# Shaping a minibinder against a metallophosphoesterase

The target is a metallophosphoesterase from *Nocardioides marmorisolisilvae*, possibly one domain of a larger protein.

Target sequence: MRTAFMSDVHGNLPALDACLAHAERRGCEHLLVLGDVVGYWDDGIACLDRLRSVGASFLRGNHEAMLLGDLDVPAGAESVYRLSETREQLSAEQRRFLAGLEPRRELELGGRRWLLVHGTPDDPLEGYAYPDGDLAAFENLTFDYVVMGNTHRAMLRKAGQVTVVNVGSVGLSRDIGSRSTFGVYDASTDQLSIEEVPMNVDLVRRNYPEAHPSVRAVLDRGPT

The binder is an 84-residue minibinder.

Starting sequence: MSELVKEIKRALKNSPFTPEDYEKDVISAENLSLFISVVRIPDGYVVFDYFNGKAVRIGEEDAERFMEEFEKLPDREVDEFLGR

Structure prediction before any mutation:
């Protein structure tokens, strides 16, 4: 049995569809989405609907919290996040669905104990665990896997007995801007990998001419 | 973070101006990261911080140096600059 872990889709439907096709080719039977389906690119509702149609399970990200008014949008950030139109387009049913999400979930998968969190264990909604960061606090956790998003930076490291994972971003990677990342876990082998999927950058640019220039510029971000 | 980057961070924090105050005057823009741009206007250069809604004028020499130094920052330091 294989499980895909995706995060930070951010309304990038072409990137999401490419990742879903890749997950299907990898034989993934389950999909977990670690939050931030909305914001930045303009197809947040379409991405939400697509993910629900394939039976994904969801955590809540800080962009969903801001979308619903449960978290303040920083003073100037709306011009970049572009959440207002998405908020107007939400149906009552979609709003209730998102309102019921939590930024943290524990589960058992492959005989292992997992913590899934959008941010970090000590700040599930907004925390950042960078690839070059100090992971000592993770060593005391009683999970086999801790899986995170939010930084848009992929990592796969060990902290004591804990495998510490950030799956990076489907829609707005801070690694290589023209590539999506997501995680794949094979329960039969107990192996987790970070997958890279090329984006159709020309299609993303054509689809979202109104995305903020600084968001569009991320597509040109090179390695390192 | 260099001394120049720290000075600009402090100047942004204290600024009464926003990117909207300058946007119709922008001749060109260099997007240094998500939320941070250096823009050229008829009378000089401005640093835009879209995350905090702040803008600050800087000289041409400082603009060139800021762009070079800011682009070398790791993401942790960019986020620290923003106050995230």
């Amino acid at each position: 049995m294989r499980t895909a872990f995706m995060s930070d889709v951010h309304g990038n439907l072409p990137a999401l569809d490419a990742c879903l096709a890749h997950a299907e080719r990898r034989g993934c039977e389950h999909l977990l989405v670690l939050g931030d389906v909305v914001g930045y690119w303009d197809d947040g509702i379409a991405c939400l609907d697509r993910l629900r149609s394939v039976g994904a399970s969801f955590l809540r990200g800080n962009h969903e919290a801001m979308l619903l008014g449960d978290l303040d949008v920083p003073a100037g950030a709306e011009s970049v996040y572009r959440l207002s139109e998405t908020r107007e387009q939400l149906s009552a049913e979609q709003r209730r669905f998102l309102a019921g999400l939590e930024p943290r979930r524990e589960l058992e998968l492959g005989g292992r104990r997992w913590l899934l969190v959008h941010g970090t264990p000590d700040d599930p909604l907004e925390g950042y665990a960078y690839p070059d960061g100090d992971l000592a606090a993770f060593e005391n956790l009683t999970f086999d896997y801790v899986v995170m998003g939010n930084t848009h930076r992929a990592m796969l490291r060990k902290a004591g007995q804990v495998t510490v994972v950030n799956v990076g971003s489907v829609g707005l990677s801070r690694d290589i801007g023209s590539r999506s990342t997501f995680g794949v876990y094979d329960a039969s082998t107990d192996q987790l990998s970070i997958e890279e999927v090329p984006m159709n950058v020309d299609l993303v640019r054509r689809n979202y001419p109104e995305a903020h220039p600084s968001v569009r510029a991320v597509l040109d971000r090179g390695p390192t | 973070m260099s001394e120049l980057v720290k000075e600009i961070k402090r100047a942004l924090k204290n600024s009464p101006f926003t990117p909207e105050d300058y946007e119709k005057d922008v001749i060109s823009a260099e997007n240094l990261s998500l939320f941070i741009s250096v823009v050229r206007i008829p009378d000089g250069y401005v640093v835009f911080d879209y995350f905090n809604g702040k803008a600050v004028r800087i000289g041409e020499e400082d603009a060139e140096r800021f762009m070079e130094e800011f682009e070398k920052l790791p993401d942790r330091e960019v986020d620290e600059f923003l106050g995230r």

The site on the target includes a loop and helix spanning Pro74 to Tyr81, a second such stretch from His212 to Val218, and a loop running from Tyr128 to Gly133. Tyr40, Leu172, Arg153 and Arg174 contribute from other loops.

Nothing here is measured in a lab: the structures are predicted, and each outcome is a computed judgment of the interface. Every variant is built on and compared with the reference, the best design so far. Replacements always refer to binder residues.

## The first strand and the aromatic loops

What does Asn31His do to the starting design?

Result: It scores above the start and becomes the reference. Binder Asn31, in the first strand, lies against target Pro213 and Ser214. Histidine keeps both and also reaches Ala217, so its ring probably covers more of this helix while remaining polar. Elsewhere, binder Asp75 gains contact with target Tyr130, and binder Asp79 loses its salt bridge to target Arg174.

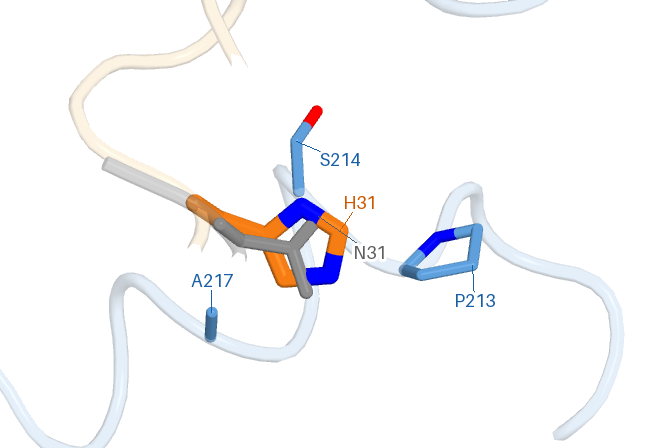
Asn31His beside target Pro213, Ser214 and Ala217, with the old side chain gray, the new one orange and target residues blue. The close-ups each come from a single predicted structure, whose polar contacts are dashed; some don't hold up in repeat predictions, and the text doesn't count them.

How does Phe35Tyr + Tyr50Asn fare?

Result: This variant scores far below the reference. Both positions are in loops. Phe35 rests on target Ala77, Val80 and Tyr81, while Tyr50 touches Val80 and His212 and forms a backbone hydrogen bond with Ala77. The variant cannot be placed reliably on the target. Adding a hydroxyl to one ring and removing the other may spoil the greasy cover over Val80, but their effects cannot be separated.

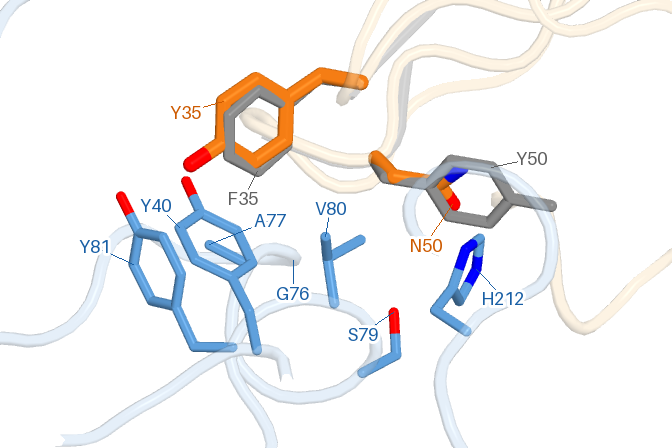
Phe35Tyr + Tyr50Asn laid onto the earlier design's pose, near target Ala77, Val80, Tyr81 and His212.

What happens with Phe51Leu + Arg84Trp?

Result: The pair falls far below the reference. Leucine preserves loop residue 51's contact with target Pro74 but loses its backbone hydrogen bond to target Gly76. At the binder's C-terminus, tryptophan leans on target Tyr128 without arginine's hydrogen bond. Binder Phe35 also leaves Ala77, and binder Asp75 loses its salt bridge to Arg174, suggesting a shift across the interface.

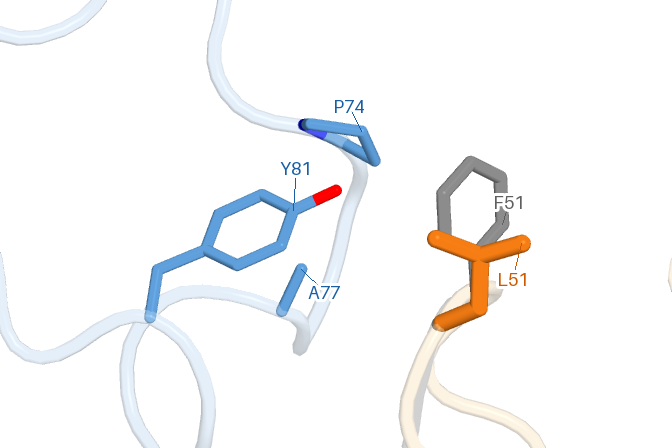
Phe51Leu with target Pro74, Ala77 and Tyr81.

Where does Phe35Glu + Arg76Leu land?

Result: It scores far below the reference. Glu35 gains a salt bridge to target Arg174 but abandons the patch that phenylalanine covers. In the binder's fourth helix, Leu76 only grazes target Tyr130 and Gly133, giving up arginine's salt bridge to Asp132. Binder Asp75 loses Arg174 and sits near the like-charged Asp132, and Phe51 loses its backbone bond. One new ion pair apparently cannot repay these losses.

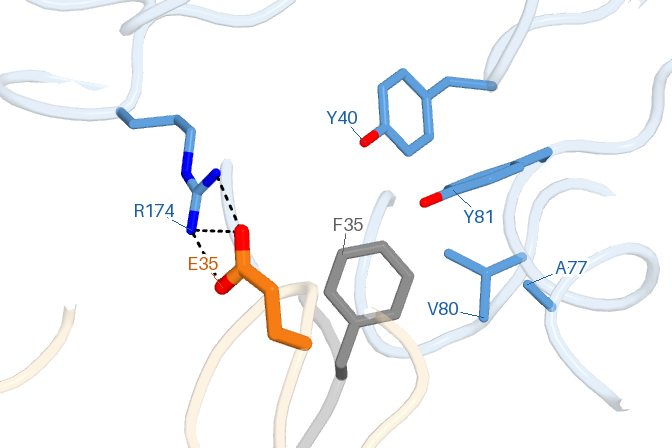
Phe35Glu with target Ala77, Val80, Tyr81 and Arg174.

What about Phe51Ile + Arg84Leu?

Result: This combination also comes in far below the reference. Ile51 still meets target Pro74, but the backbone bond to Gly76 disappears and binder Phe35 again leaves Ala77. Leu84 cannot hydrogen-bond through its side chain and hardly reaches target Tyr128. Hydrophobicity alone seems insufficient at one or both positions.

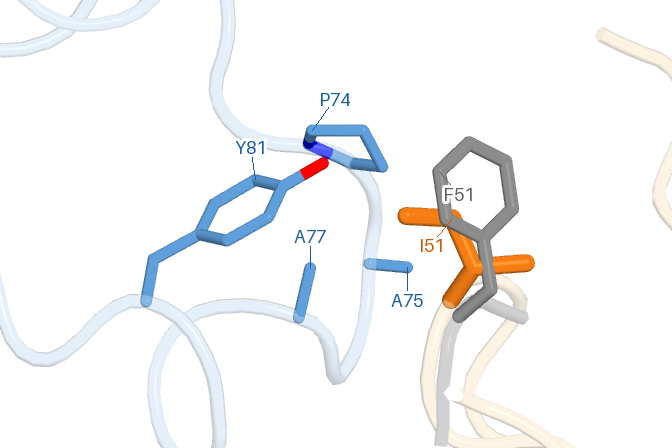
Phe51Ile with target Pro74, Ala75, Ala77 and Tyr81.

How does Phe51Leu + Asn52Phe compare?

Result: It scores far below the reference, with no dependable placement on the target. Binder Asn52 only brushes target Ala75 and Gly76, and a ring there does not make up for the one removed next door. Arg84 is unchanged this time, which points toward position 51 as a shared cause, though Phe52 could do harm of its own.

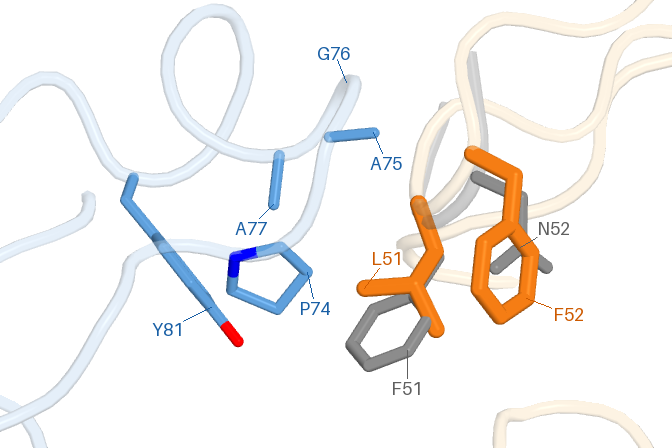
Phe51Leu + Asn52Phe laid onto the earlier design's pose, near target Pro74, Ala75 and Gly76.

## The helices and strands

What is the effect of Arg76Tyr alone?

Result: The variant scores level with the reference and is not kept. Arginine lies against target Tyr130 and pairs with Asp132, whereas tyrosine just skims Tyr130. That salt bridge appears dispensable, perhaps because exposed charges are nearly as well satisfied by water.

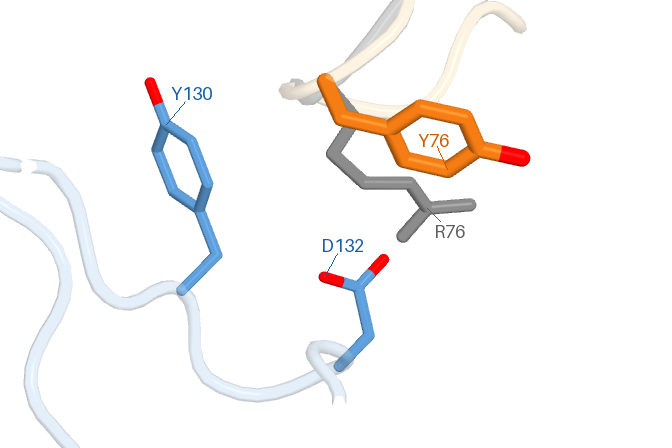
Arg76Tyr with target Tyr130 and Asp132.

Does Lys9Arg make a difference?

Result: It scores about the same, so the reference stands. This replacement in the binder's first helix preserves the positive charge, and neither side chain makes lasting contact with the target.

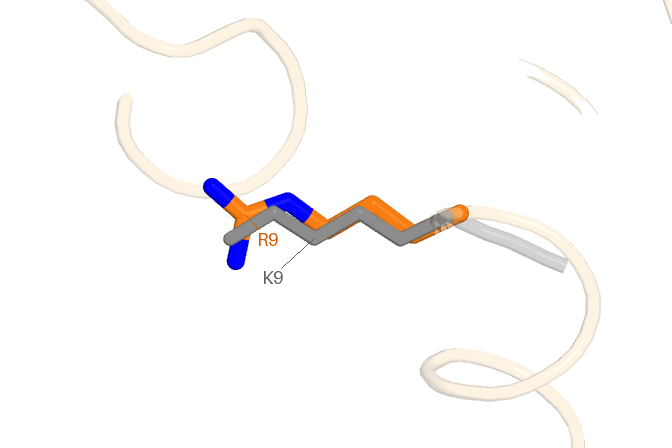
Lys9Arg, with no target residue close enough to be drawn.

What follows from His31Leu + Phe51Ile?

Result: The design drops far below the reference. The model no longer settles on a binding position, so new contacts cannot be read. The replacements remove one ring from target Pro213, Ser214 and Ala217 and another from Pro74. Since Ile51 has already appeared in a much poorer variant, this says little about Leu31 itself.

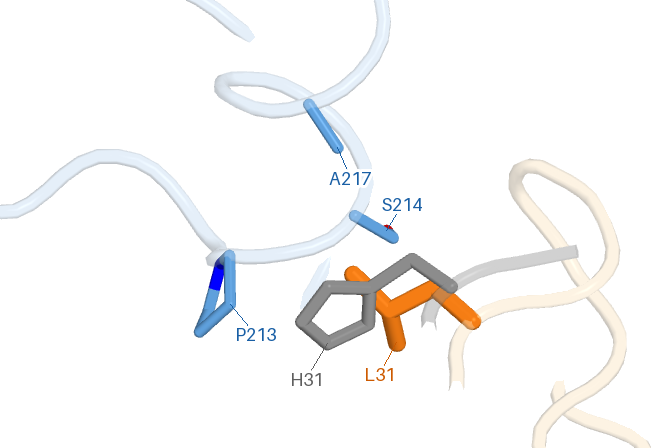
His31Leu with target Pro213, Ser214 and Ala217.

How does Val39Met + Phe51Tyr turn out?

Result: It scores above the reference, and both replacements are carried forward. Tyr51 retains the packing on target Pro74 and the backbone bond to Gly76. Flat aromatic rings sit well against proline and may hold this loop in register better than leucine or isoleucine. Position 39, in the second strand, has no consistent target contact before or after. Binder Arg84 loses its hydrogen bond to Tyr128 and approaches the like-charged Arg174. These contacts do not explain the gain, and neither replacement can claim it alone.

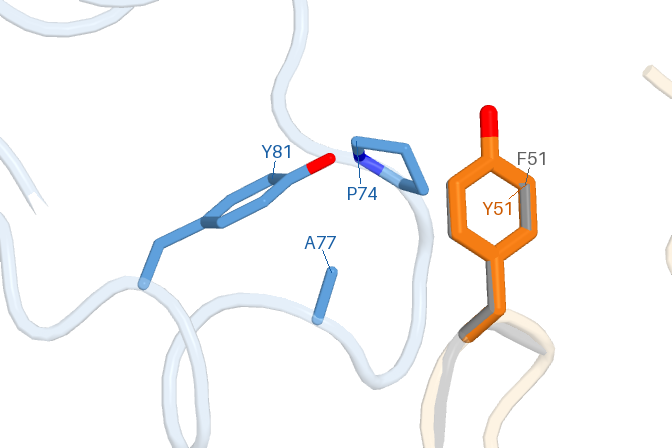
Phe51Tyr with target Pro74, Ala77 and Tyr81.

On this new reference, what does Arg65Lys + Arg76Tyr do?

Result: The two designs score about even, and the reference is unchanged. Position 65, in the third helix, stays clear of the target. Arg76 now contributes only packing on target Tyr130, and tyrosine reduces that to a light touch at no evident cost.

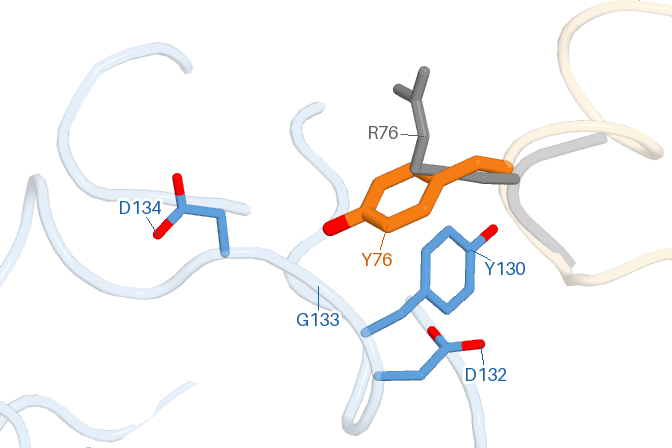
Arg76Tyr with target Tyr130, Asp132, Gly133 and Asp134.

And Phe17Glu + Arg76Tyr?

Result: Again the variant scores alongside the reference and is set aside. Loop residue 17 makes no stable target contact as either ring or acid, and Tyr76 once more only grazes target Tyr130. An unchanged interface outcome does not show whether losing a hydrophobic residue affects the binder's own stability.

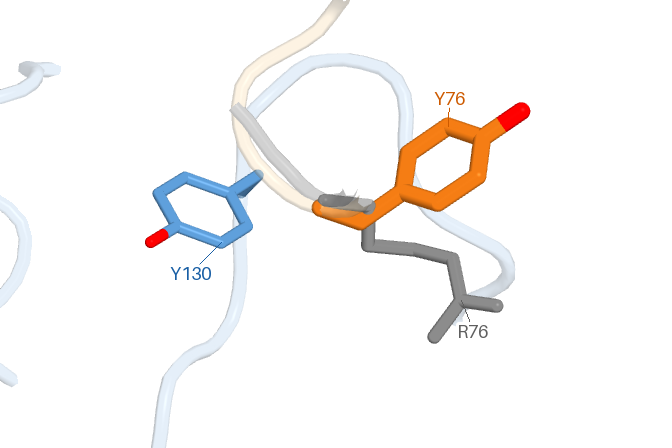
Arg76Tyr beside target Tyr130.

## The loops and the fourth helix

What comes of Tyr50His + Arg84His?

Result: This pair scores far below the reference. His50 keeps target Val80 and the backbone bond to Ala77, even adding one to Gly76, but loses His212. His84 packs against target Tyr128 and removes the like-charge approach to Arg174, yet binder Asp75 loses its salt bridge to that arginine. The lost contacts may outweigh the gains, though the responsible replacement is unclear.

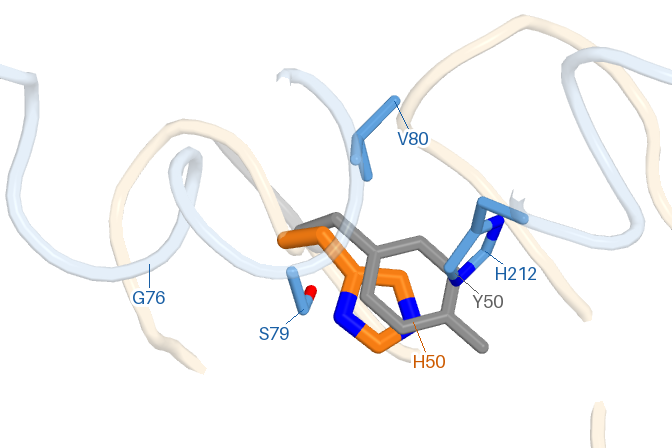
Tyr50His with target Gly76, Ser79, Val80 and His212.

How does Pro74Ser + Arg76Tyr perform?

Result: It scores above the reference and takes its place. Binder position 74, in the loop just before the fourth helix, scarcely touches target Asp132 as either proline or serine. Tyr76, however, now packs on target Tyr130 and Gly133 and hydrogen-bonds to the backbone of Tyr130. Because Arg76Tyr is neutral without Ser74, removing proline's backbone constraint may let the ring settle in. Pro74Ser is not tested alone, so it could also help independently.

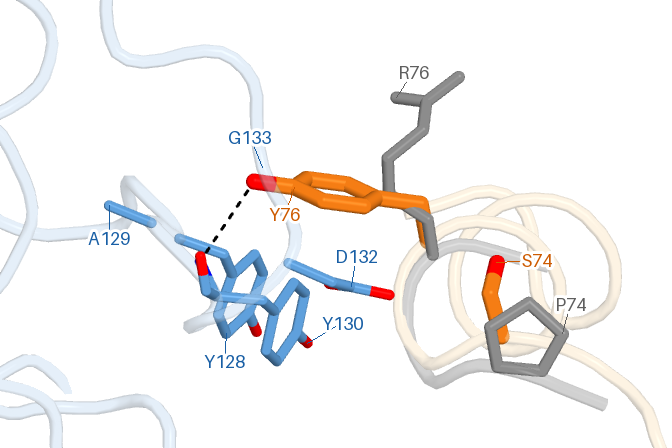
Pro74Ser + Arg76Tyr with target Tyr128, Ala129, Tyr130, Asp132 and Gly133.

What does Leu34Gln + Glu71Lys bring?

Result: The variant scores below the reference. Binder Leu34, on a loop, nestles among target Tyr40, Leu172, Val215 and Val218. Glutamine keeps the backbone hydrogen bond to Ser214 and adds a hydrogen bond to Tyr40, but loses the hydrophobic packing. Position 71, in the third helix, stays away from the target, so the polar amide in a greasy pocket is the likelier cause.

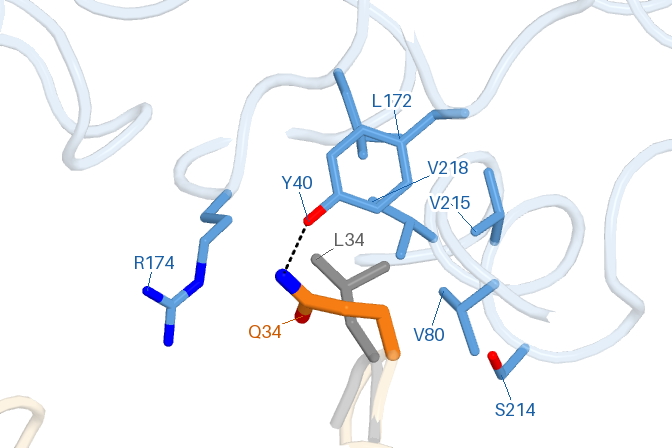
Leu34Gln with target Tyr40, Leu172, Ser214, Val215 and Val218.

What happens with Asp79Lys?

Result: It comes in below the reference. Binder Asp79, in the fourth helix, both touches and hydrogen-bonds to target Tyr130. Lysine lies along Tyr128 and Tyr130 but loses that bond. Although binder Arg84 no longer crowds target Arg174, the lost hydrogen-bond acceptor, or the added positive charge near that arginine, probably matters more.

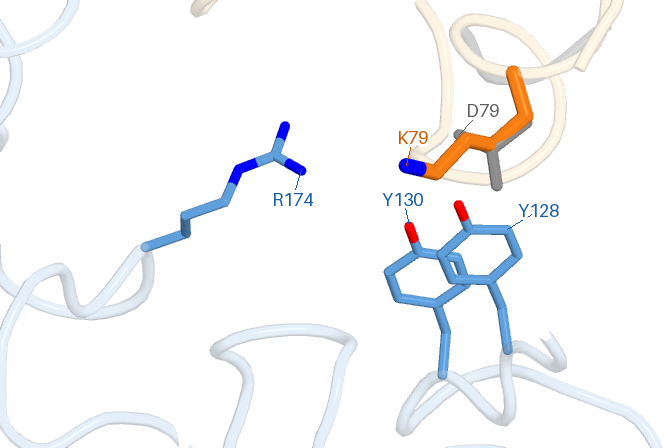
Asp79Lys with target Tyr128, Tyr130 and Arg174.

## What this target wants

The best design carries Asn31His + Val39Met + Phe51Tyr + Pro74Ser + Arg76Tyr. It scores far above the start, and its interface is predicted with confidence.

Final sequence: MSELVKEIKRALKNSPFTPEDYEKDVISAEHLSLFISVMRIPDGYVVFDYYNGKAVRIGEEDAERFMEEFEKLSDYEVDEFLGR

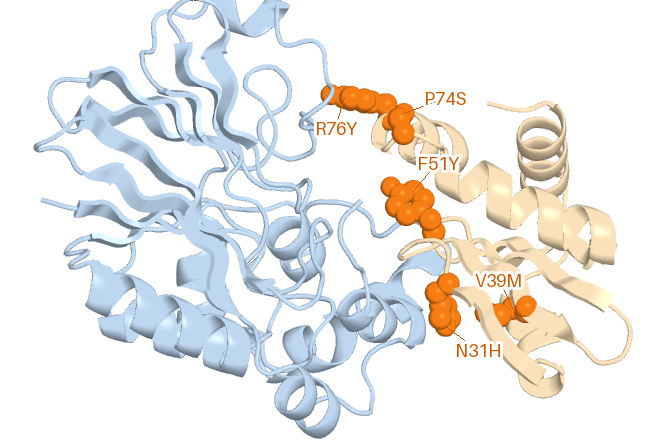
The final complex, with the target pale blue, the binder pale orange and side chains that differ from the start as orange spheres.

The predictions favor a hydrophobic and aromatic center. Binder Leu34 fills the pocket of target Tyr40, Leu172, Val215 and Val218, Phe35 covers Val80 and Tyr81, and Tyr50 spans Val80 and His212. Position 51 appears to need an aromatic ring against target Pro74, with the backbones of binder residues 50 and 51 bonded to target Ala77 and Gly76. Histidine at 31 extends coverage along the helix bearing Ala217.

Around target Tyr130, the predictions favor binder Tyr76 together with Ser74, and a hydrogen-bond acceptor such as aspartate at 79. Binder Asp75, never replaced, forms salt bridges with target Arg153 and Arg174. Binder Arg84 hydrogen-bonds to Tyr128 in the final model despite lying near Arg174, and its replacements appear only in much poorer double variants.

They disfavor lysine at 79 and, on evidence from paired replacements, polar side chains at 34 or 35, smaller ones at 50, and aliphatic ones at 51. Above all, avoid trading away the central packing for an extra hydrogen bond or salt bridge.